# Side-chain changes in an antibody Fv against dCTP deaminase

The target was dCTP deaminase from Halobacteria: MDLTAFVDDLVYEPTQTESRGLDLTVDSILRVTESGRVDFGGGELDKAETEPVETEKRDPDDDYGWWELSAGVYLIEYNETLSVPEGMTLVLQTRDAVRTRGAFHPTLHLGTGESLDPVPLTVGAGGIKIKENARLSTVLAD

The starting design was this antibody Fv: VH: QVQLVQSGAEVKKPGASVKVSCKAFGYTFTSFSIHWVRQAPGQGLEWVGWINRYNGNTNYAQKFQGRVTMTRDTSISTAYMELSRLRSDDTAVYYCARANHTTQILRIWGQGTMVTVSS VL: DIQMTQSPSSVSASVGDRVTIACRASESLSMFLNWYQQRPGKAPQLLIYAVDVLRSGVPSRFSGSGSGTDFTLTINSLQPEDFATYYCQQNKKDPFTFGGGTKLEIK

Folding the sequences together gives this model.
Amino acid sequence: MDLTAFVDDLVYEPTQTESRGLDLTVDSILRVTESGRVDFGGGELDKAETEPVETEKRDPDDDYGWWELSAGVYLIEYNETLSVPEGMTLVLQTRDAVRTRGAFHPTLHLGTGESLDPVPLTVGAGGIKIKENARLSTVLAD
Amino acid sequence: QVQLVQSGAEVKKPGASVKVSCKAFGYTFTSFSIHWVRQAPGQGLEWVGWINRYNGNTNYAQKFQGRVTMTRDTSISTAYMELSRLRSDDTAVYYCARANHTTQILRIWGQGTMVTVSS
Amino acid sequence: DIQMTQSPSSVSASVGDRVTIACRASESLSMFLNWYQQRPGKAPQLLIYAVDVLRSGVPSRFSGSGSGTDFTLTINSLQPEDFATYYCQQNKKDPFTFGGGTKLEIK
């Protein structure tokens, strides 16, 4: 299946298609700073507050900087957008390389007409360093 | 449907100002930066400047410094470019274009706004 | 500022021909070079990004190549709809400058 037909705004397609699916890249990361709220009926739902995390270049001449994340919950905003076709489900998993390097996010299923909202990333006690445009997630057809 | 829809054509006299709008549809406006590019009749593309999605900071090409202001109103998903002290050589089509913050590749373009400056 | 120079400024070619357009930057660009197509009376459209990657929906007769300061757009087997002006642009650092353009006329 050519997953590139369902994904716009790729950063560099040849690298993003080297995996067992199509890898998505990070454009920005938000830190969760204050609690949200959930209930049974939906009338008392409240989103958590967030703030952008800034990157830092290790060398001023570098093309890209790094997010240096301590333990916590973050939201990933991707460079890419998804267009899920009729009758198909796309699956979003944490990229294999990421889950052994200090962070993970839930596996998500996206059906027809659903868009990719920011995805929660849990960062463990050891933290993680993430470069701008890093491949964080893999899209699969199911 | 992802698109950028710009305000209509303007005719201005030298010395006046113009403010062009660029309204975003079909995506989360604050997730992308907006660039402005102009094209004088029969000429090539000229980058004017951009507004950063994160902090609203702007950077302008040197020839427009002091005459251009780029702003946005996130409540209505609209970017603006205002050019002051207009001259006849500012006659051009002005485009807005959308880019991801870290890559700045101009993937989605507005239809353009013709600005004519004549006495 | 990074200066971008395109050549030729215009070219006439027949349907089926192979056309190449050159773009030179005043400093090394790494992967930060894009190509846009602009048909008469229309806004520019992204054709190629990151030097050599075709945007989705762009026909395979288009290709990009190059490295450092020298880049090339190639159209194999020219079609009538390829009549347009082509621009390179660097996205390495602001100001994000364009080349002067190459007008392709089909005869």

Residues are numbered sequentially along each chain, not by an antibody scheme. Binder residues carry VH or VL, and all others belong to the target. Every structure and outcome here was computed from models of the interface, and none was measured.

The site combined acidic and aromatic side chains. It included a loop from Asp9 to Tyr12, helical Glu13 and Pro14, strand residues Asp27 and Tyr78, and loop residues Asp63, Tyr64, Asn79 and Asn133. VH mainly faced Asp9, Asp27 and the two asparagines, while VL lay against the stretch from Leu10 to Pro14 and against Asp63 and Tyr64.

Each variant was built on the current lead, meaning the best design so far, and compared with it.

## VL Tyr49→Met

Our model estimated that VL Tyr49→Met greatly diminished binding. This framework tyrosine had rested against Leu10 and Val11 and hydrogen-bonded to the Leu10 backbone. Methionine has neither the ring nor the hydroxyl, which may explain the loss, but the variant could not be placed reliably on the target. The starting design remained the current lead.

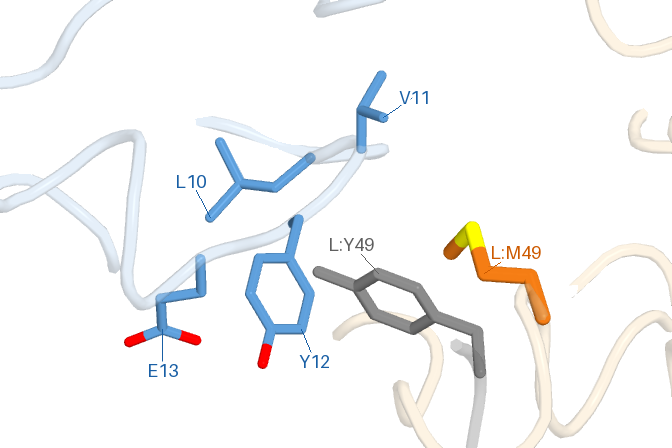
VL Tyr49→Met is shown with the old side chain in gray, the new one in orange, and target Leu10, Val11, Tyr12 and Glu13 in blue. Throughout, dashed lines are the polar contacts of just the one model drawn; the text goes by what most predictions agree on, which may be fewer bonds.

## VL Lys92→Arg

Once VL Lys92→Arg was made, the binder was predicted to grip the target more tightly. The CDR-L3 lysine had only grazed Asp63, whereas arginine lay against it and formed a salt bridge, probably helped by its longer reach and broad guanidinium group. VH Thr102 also gained a hydrogen bond to Asn79. This variant became the current lead.

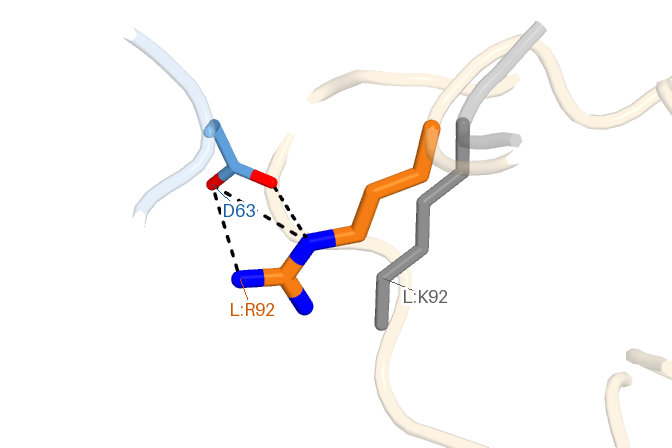
VL Lys92→Arg is shown with target Asp63.

## VH His101→Ser

After VH His101→Ser, the modelled binder held on far more loosely than the current lead, so histidine stayed. This CDR-H3 residue had only brushed Asp27, and the serine variant gave no trustworthy binding geometry. The contacts did not explain so large a loss, though a bulkier side chain may have supported the loop.

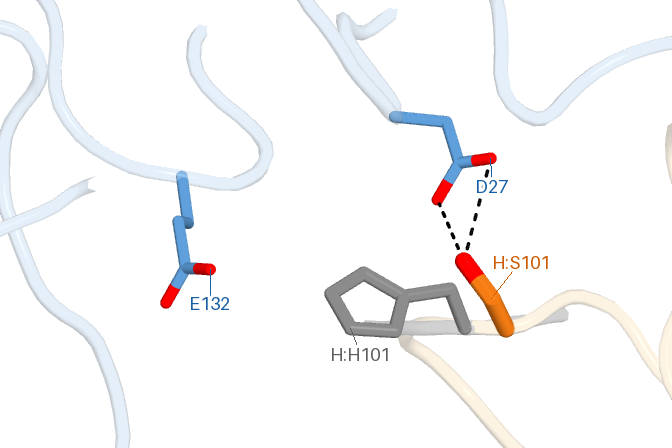
VH His101→Ser is shown with target Asp27 and Glu132.

## VL Phe32→Leu

With VL Phe32→Leu, the design was expected to bind less readily. The CDR-L1 phenylalanine had covered both Asp63 and Tyr64, but leucine reached only Asp63. A flat aromatic ring apparently spanned this patch better than a branched aliphatic group, and phenylalanine was kept.

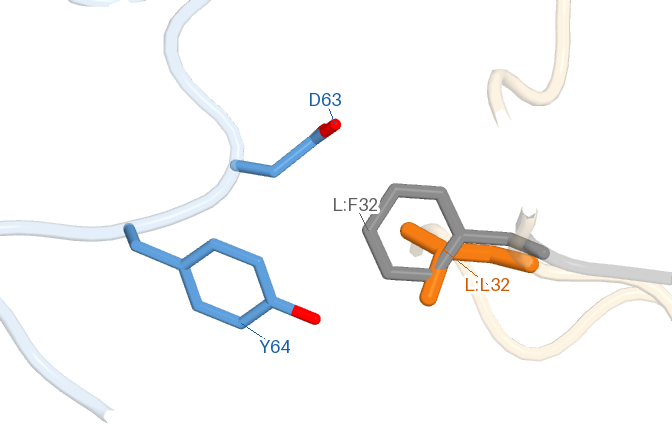
VL Phe32→Leu is shown with target Asp63 and Tyr64.

## VH Arg107→Thr

The model estimated that VH Arg107→Thr sharply weakened binding, and the mutation was dropped. The CDR-H3 arginine had formed a salt bridge with Asp9 and a hydrogen bond to the Leu10 backbone. Threonine, short and neutral, still touched Asp9 and hydrogen-bonded to it, but kept neither of those links.

The effects also spread. VH Thr102 lost its packing against Asp27 and its hydrogen bonds to Asn79 and Asn133. New contacts from VH Thr102 to Tyr64 and from VL Tyr49 to the Glu13 backbone evidently did not compensate.

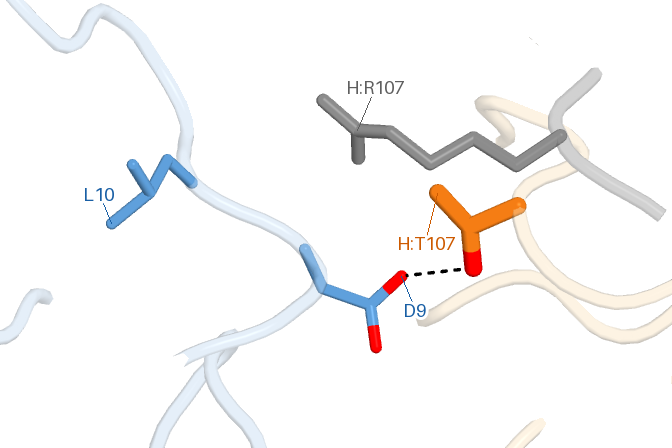
VH Arg107→Thr is shown with target Asp9 and Leu10.

## VL Met31→Ser

Once VL Met31→Ser was made, the predicted grip was looser than the current lead's. The CDR-L1 methionine had leaned on Tyr12, while serine made no lasting target contact. It was probably too short and polar to cover the ring, and methionine was retained.

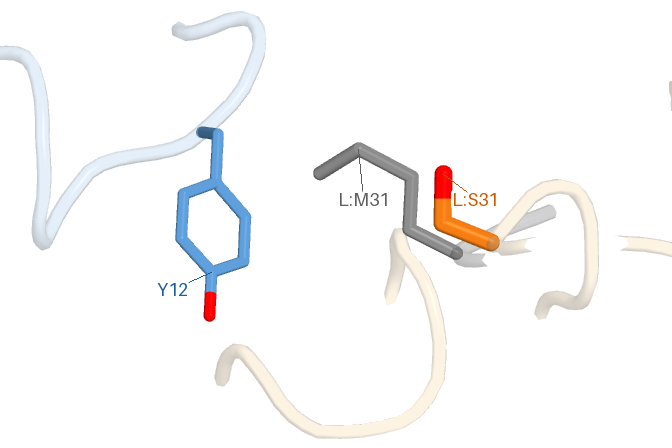
VL Met31→Ser is shown with target Tyr12.

## VH Thr103→Val

After VH Thr103→Val, the binder was computed to hold on about as tightly as before. Both of these similarly shaped residues sat against Val11 from CDR-H3, suggesting that shape mattered more here than the hydroxyl. VH Thr102 lost its packing against Asp27 at no clear cost. The current lead was unchanged.

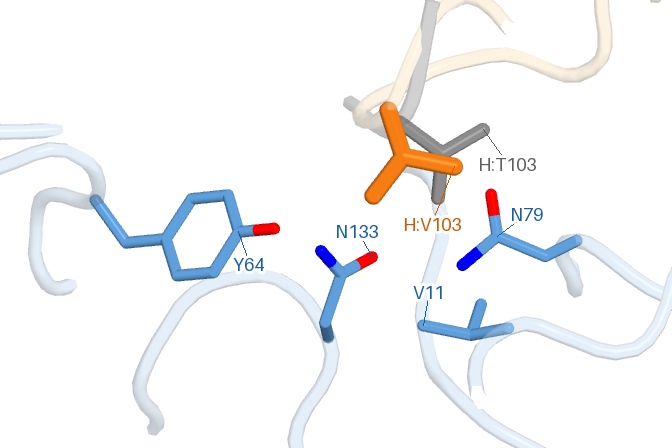
VH Thr103→Val is shown with target Val11, Tyr64, Asn79 and Asn133.

## VH His101→Lys

Our model estimated that VH His101→Lys boosted binding, and the mutation was carried forward. Where histidine had scarcely met Asp27, lysine packed against Asp27 and Asn79 and hydrogen-bonded to the Tyr78 backbone. A long, flexible donor apparently reached what histidine and serine could not.

Next door, VH Thr102 gained a bond from its backbone to Asn79 and packing against Asn133. The variant came out ahead even though VH Arg53 lost its links to Ser28 and Glu77, and VH Tyr54 left Ser28.

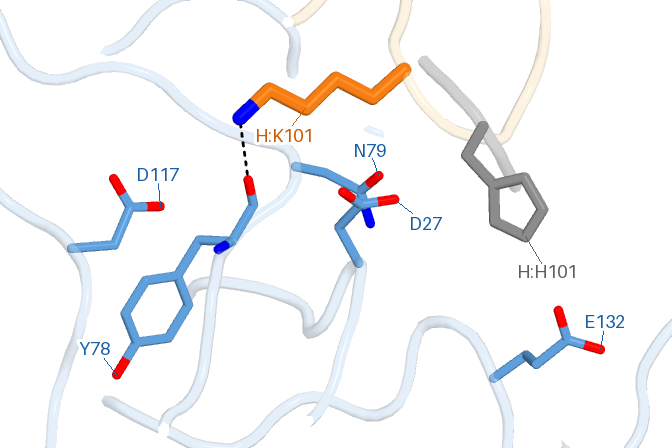
VH His101→Lys is shown with target Asp27, Tyr78, Asn79, Asp117 and Glu132.

## VL Val53→Ala

Carrying VL Val53→Ala, the design was predicted to bind more readily and became the current lead. Alanine preserved this CDR-L2 position's contacts with Tyr12 and Pro14, and neighboring VL Asp52 now packed against Tyr12 too. The smaller side chain may have let the loop settle closer.

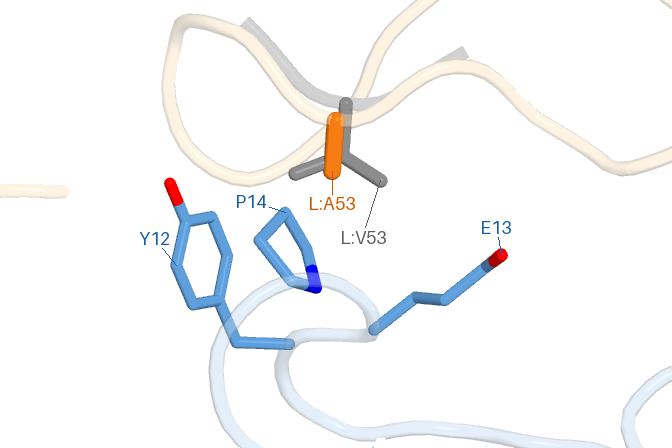
VL Val53→Ala is shown with target Tyr12, Glu13 and Pro14.

## VH Arg98→Ala

Once VH Arg98→Ala was made, the modelled grip was far looser, so arginine stayed. Alanine erased this CDR-H3 residue's salt bridge with Asp9 and found no stable contact of its own. The binder shifted: VH Arg53 lost its salt bridge with Asp27, VH Asn100 moved from Asp9 and Leu10 to Asp27 and Asn79, and VH Tyr54 met Pro52. The charge pair with Asp9 therefore seemed to help position the whole Fv.

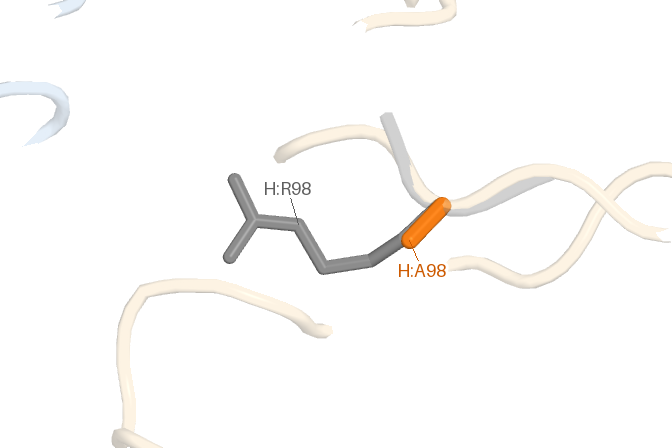
VH Arg98→Ala is shown with the old binder laid onto the new pose and no target residue near enough to draw.

## VH Tyr54→Glu

After VH Tyr54→Glu, the binder was expected to hold on about as tightly as the current lead, which was kept. The CDR-H2 tyrosine had by then only skimmed Asp27, and glutamate made no persistent contact. There was apparently little to lose here.

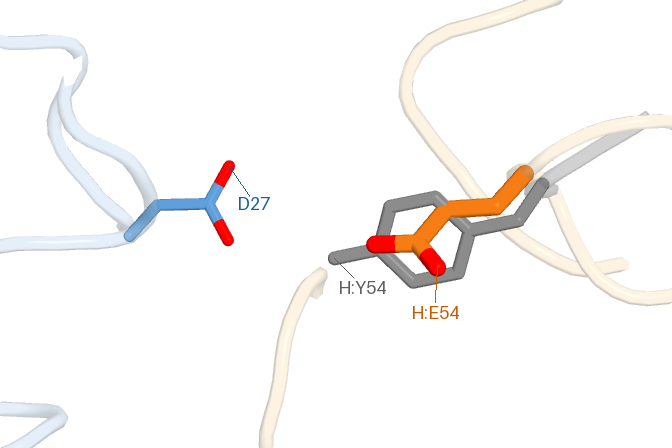
VH Tyr54→Glu is shown with target Asp27.

## VH Arg107→Tyr

With VH Arg107→Tyr, the design was computed to bind less readily and was set aside. Tyrosine reproduced arginine's contacts in the current lead, lying against Asp9 and hydrogen-bonding to the Leu10 backbone. VL Tyr49 gained contact with Leu10, but VH Asn100 lost its bond to that residue's backbone. Although arginine no longer showed a salt bridge in this lead, both neutral replacements fared worse, suggesting that positive charge near Asp9 helped.

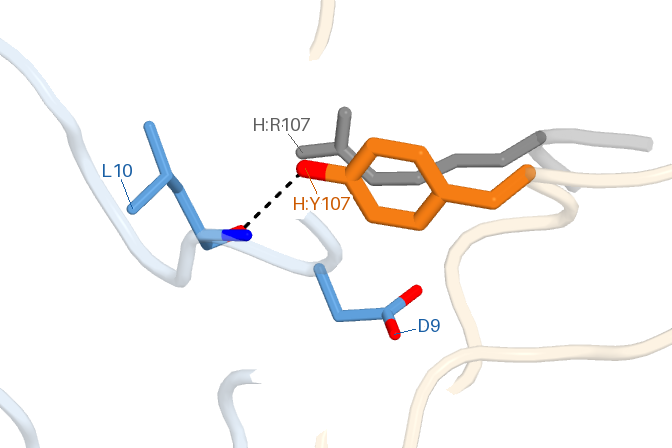
VH Arg107→Tyr is shown with target Asp9 and Leu10.

## VH Thr102→Asn

Our model estimated that VH Thr102→Asn left binding essentially unchanged, and threonine stayed. Asparagine kept this CDR-H3 position's backbone bond to Asn79 and its hydrogen bond to Asn133. It lost the side-chain bonds to Asp27 and Asn79 and the packing against Asn133. The contacts did not explain why this cost so little.

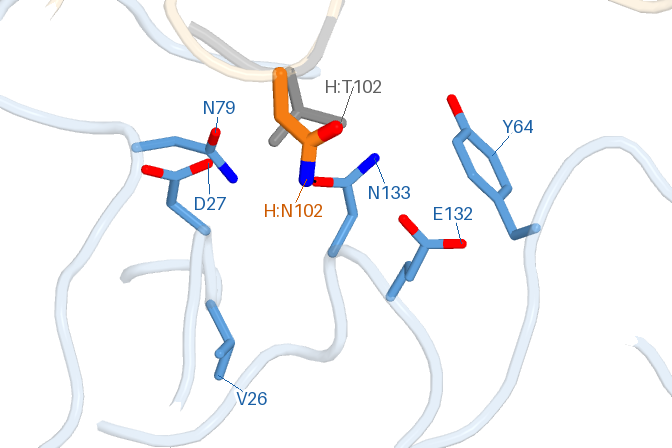
VH Thr102→Asn is shown with target residues including Asp27, Asn79 and Asn133.

## VH Asn100→Lys

Once VH Asn100→Lys was made, the predicted grip roughly matched the current lead's. The new CDR-H3 lysine gave up asparagine's contacts with Asp9 and Leu10, instead touching Asn79 and bonding to the Tyr78 backbone. VH Lys101 lost those same two contacts, so the lysines appeared to compete for one spot.

Elsewhere, VH Thr102 lost its backbone bond to Asn79, VH Phe32 met Asp9, and VH Arg53 regained Ser28 and Glu77. Gains and losses seemed to cancel, and the mutation was not kept.

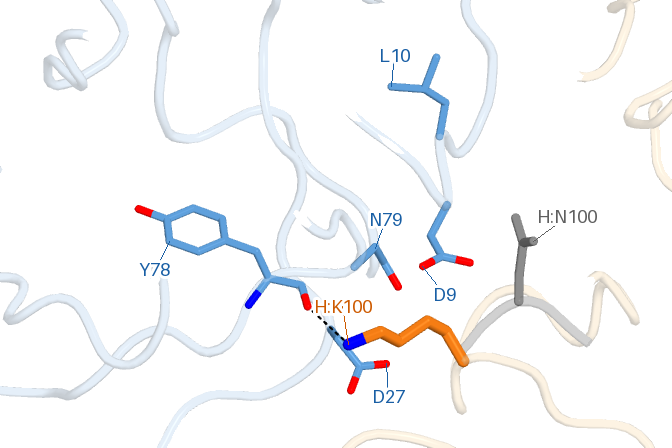
VH Asn100→Lys is shown with target Asp9, Leu10, Asp27, Tyr78 and Asn79.

## VL Lys92→Arg + VH His101→Lys + VL Val53→Ala

The best design overall combined these three mutations. Its interface was modelled with confidence, and its predicted binding was far better than the starting design's.

Its sequence was: VH: QVQLVQSGAEVKKPGASVKVSCKAFGYTFTSFSIHWVRQAPGQGLEWVGWINRYNGNTNYAQKFQGRVTMTRDTSISTAYMELSRLRSDDTAVYYCARANKTTQILRIWGQGTMVTVSS VL: DIQMTQSPSSVSASVGDRVTIACRASESLSMFLNWYQQRPGKAPQLLIYAVDALRSGVPSRFSGSGSGTDFTLTINSLQPEDFATYYCQQNRKDPFTFGGGTKLEIK

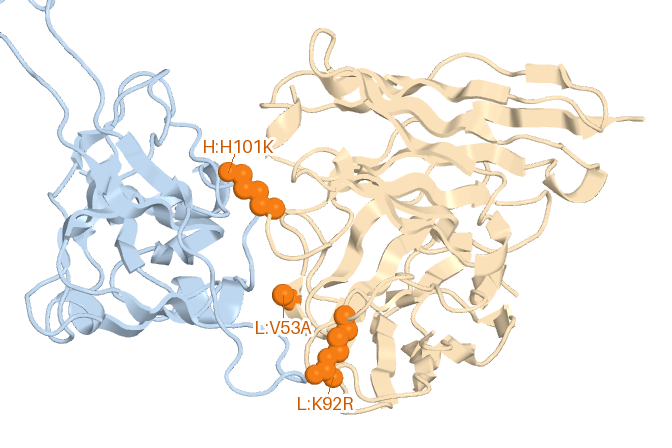
The whole final complex is shown with the target in pale blue, the binder in pale orange, and side chains that differ from the start as orange spheres.

## What this target wants from a binder

The predictions favored long, positively charged side chains near the target's aspartates: VH Arg98 and VH Arg107 at Asp9, VL Arg92 at Asp63, and VH Lys101 beside Asp27, reaching the Tyr78 backbone. They also favored aromatic rings at VL Tyr49, along the Leu10 to Glu13 stretch, and at VL Phe32, against Tyr64. Around Tyr12, the preferred nonpolar side chain was long at VL Met31 but small at VL Ala53.

The replacements tried at VH positions 54, 100, 102 and 103 were tolerated without predicted benefit. The changes the models most strongly disfavored were replacing VL Tyr49 with methionine and putting short, neutral side chains at VH positions 98, 101 or 107.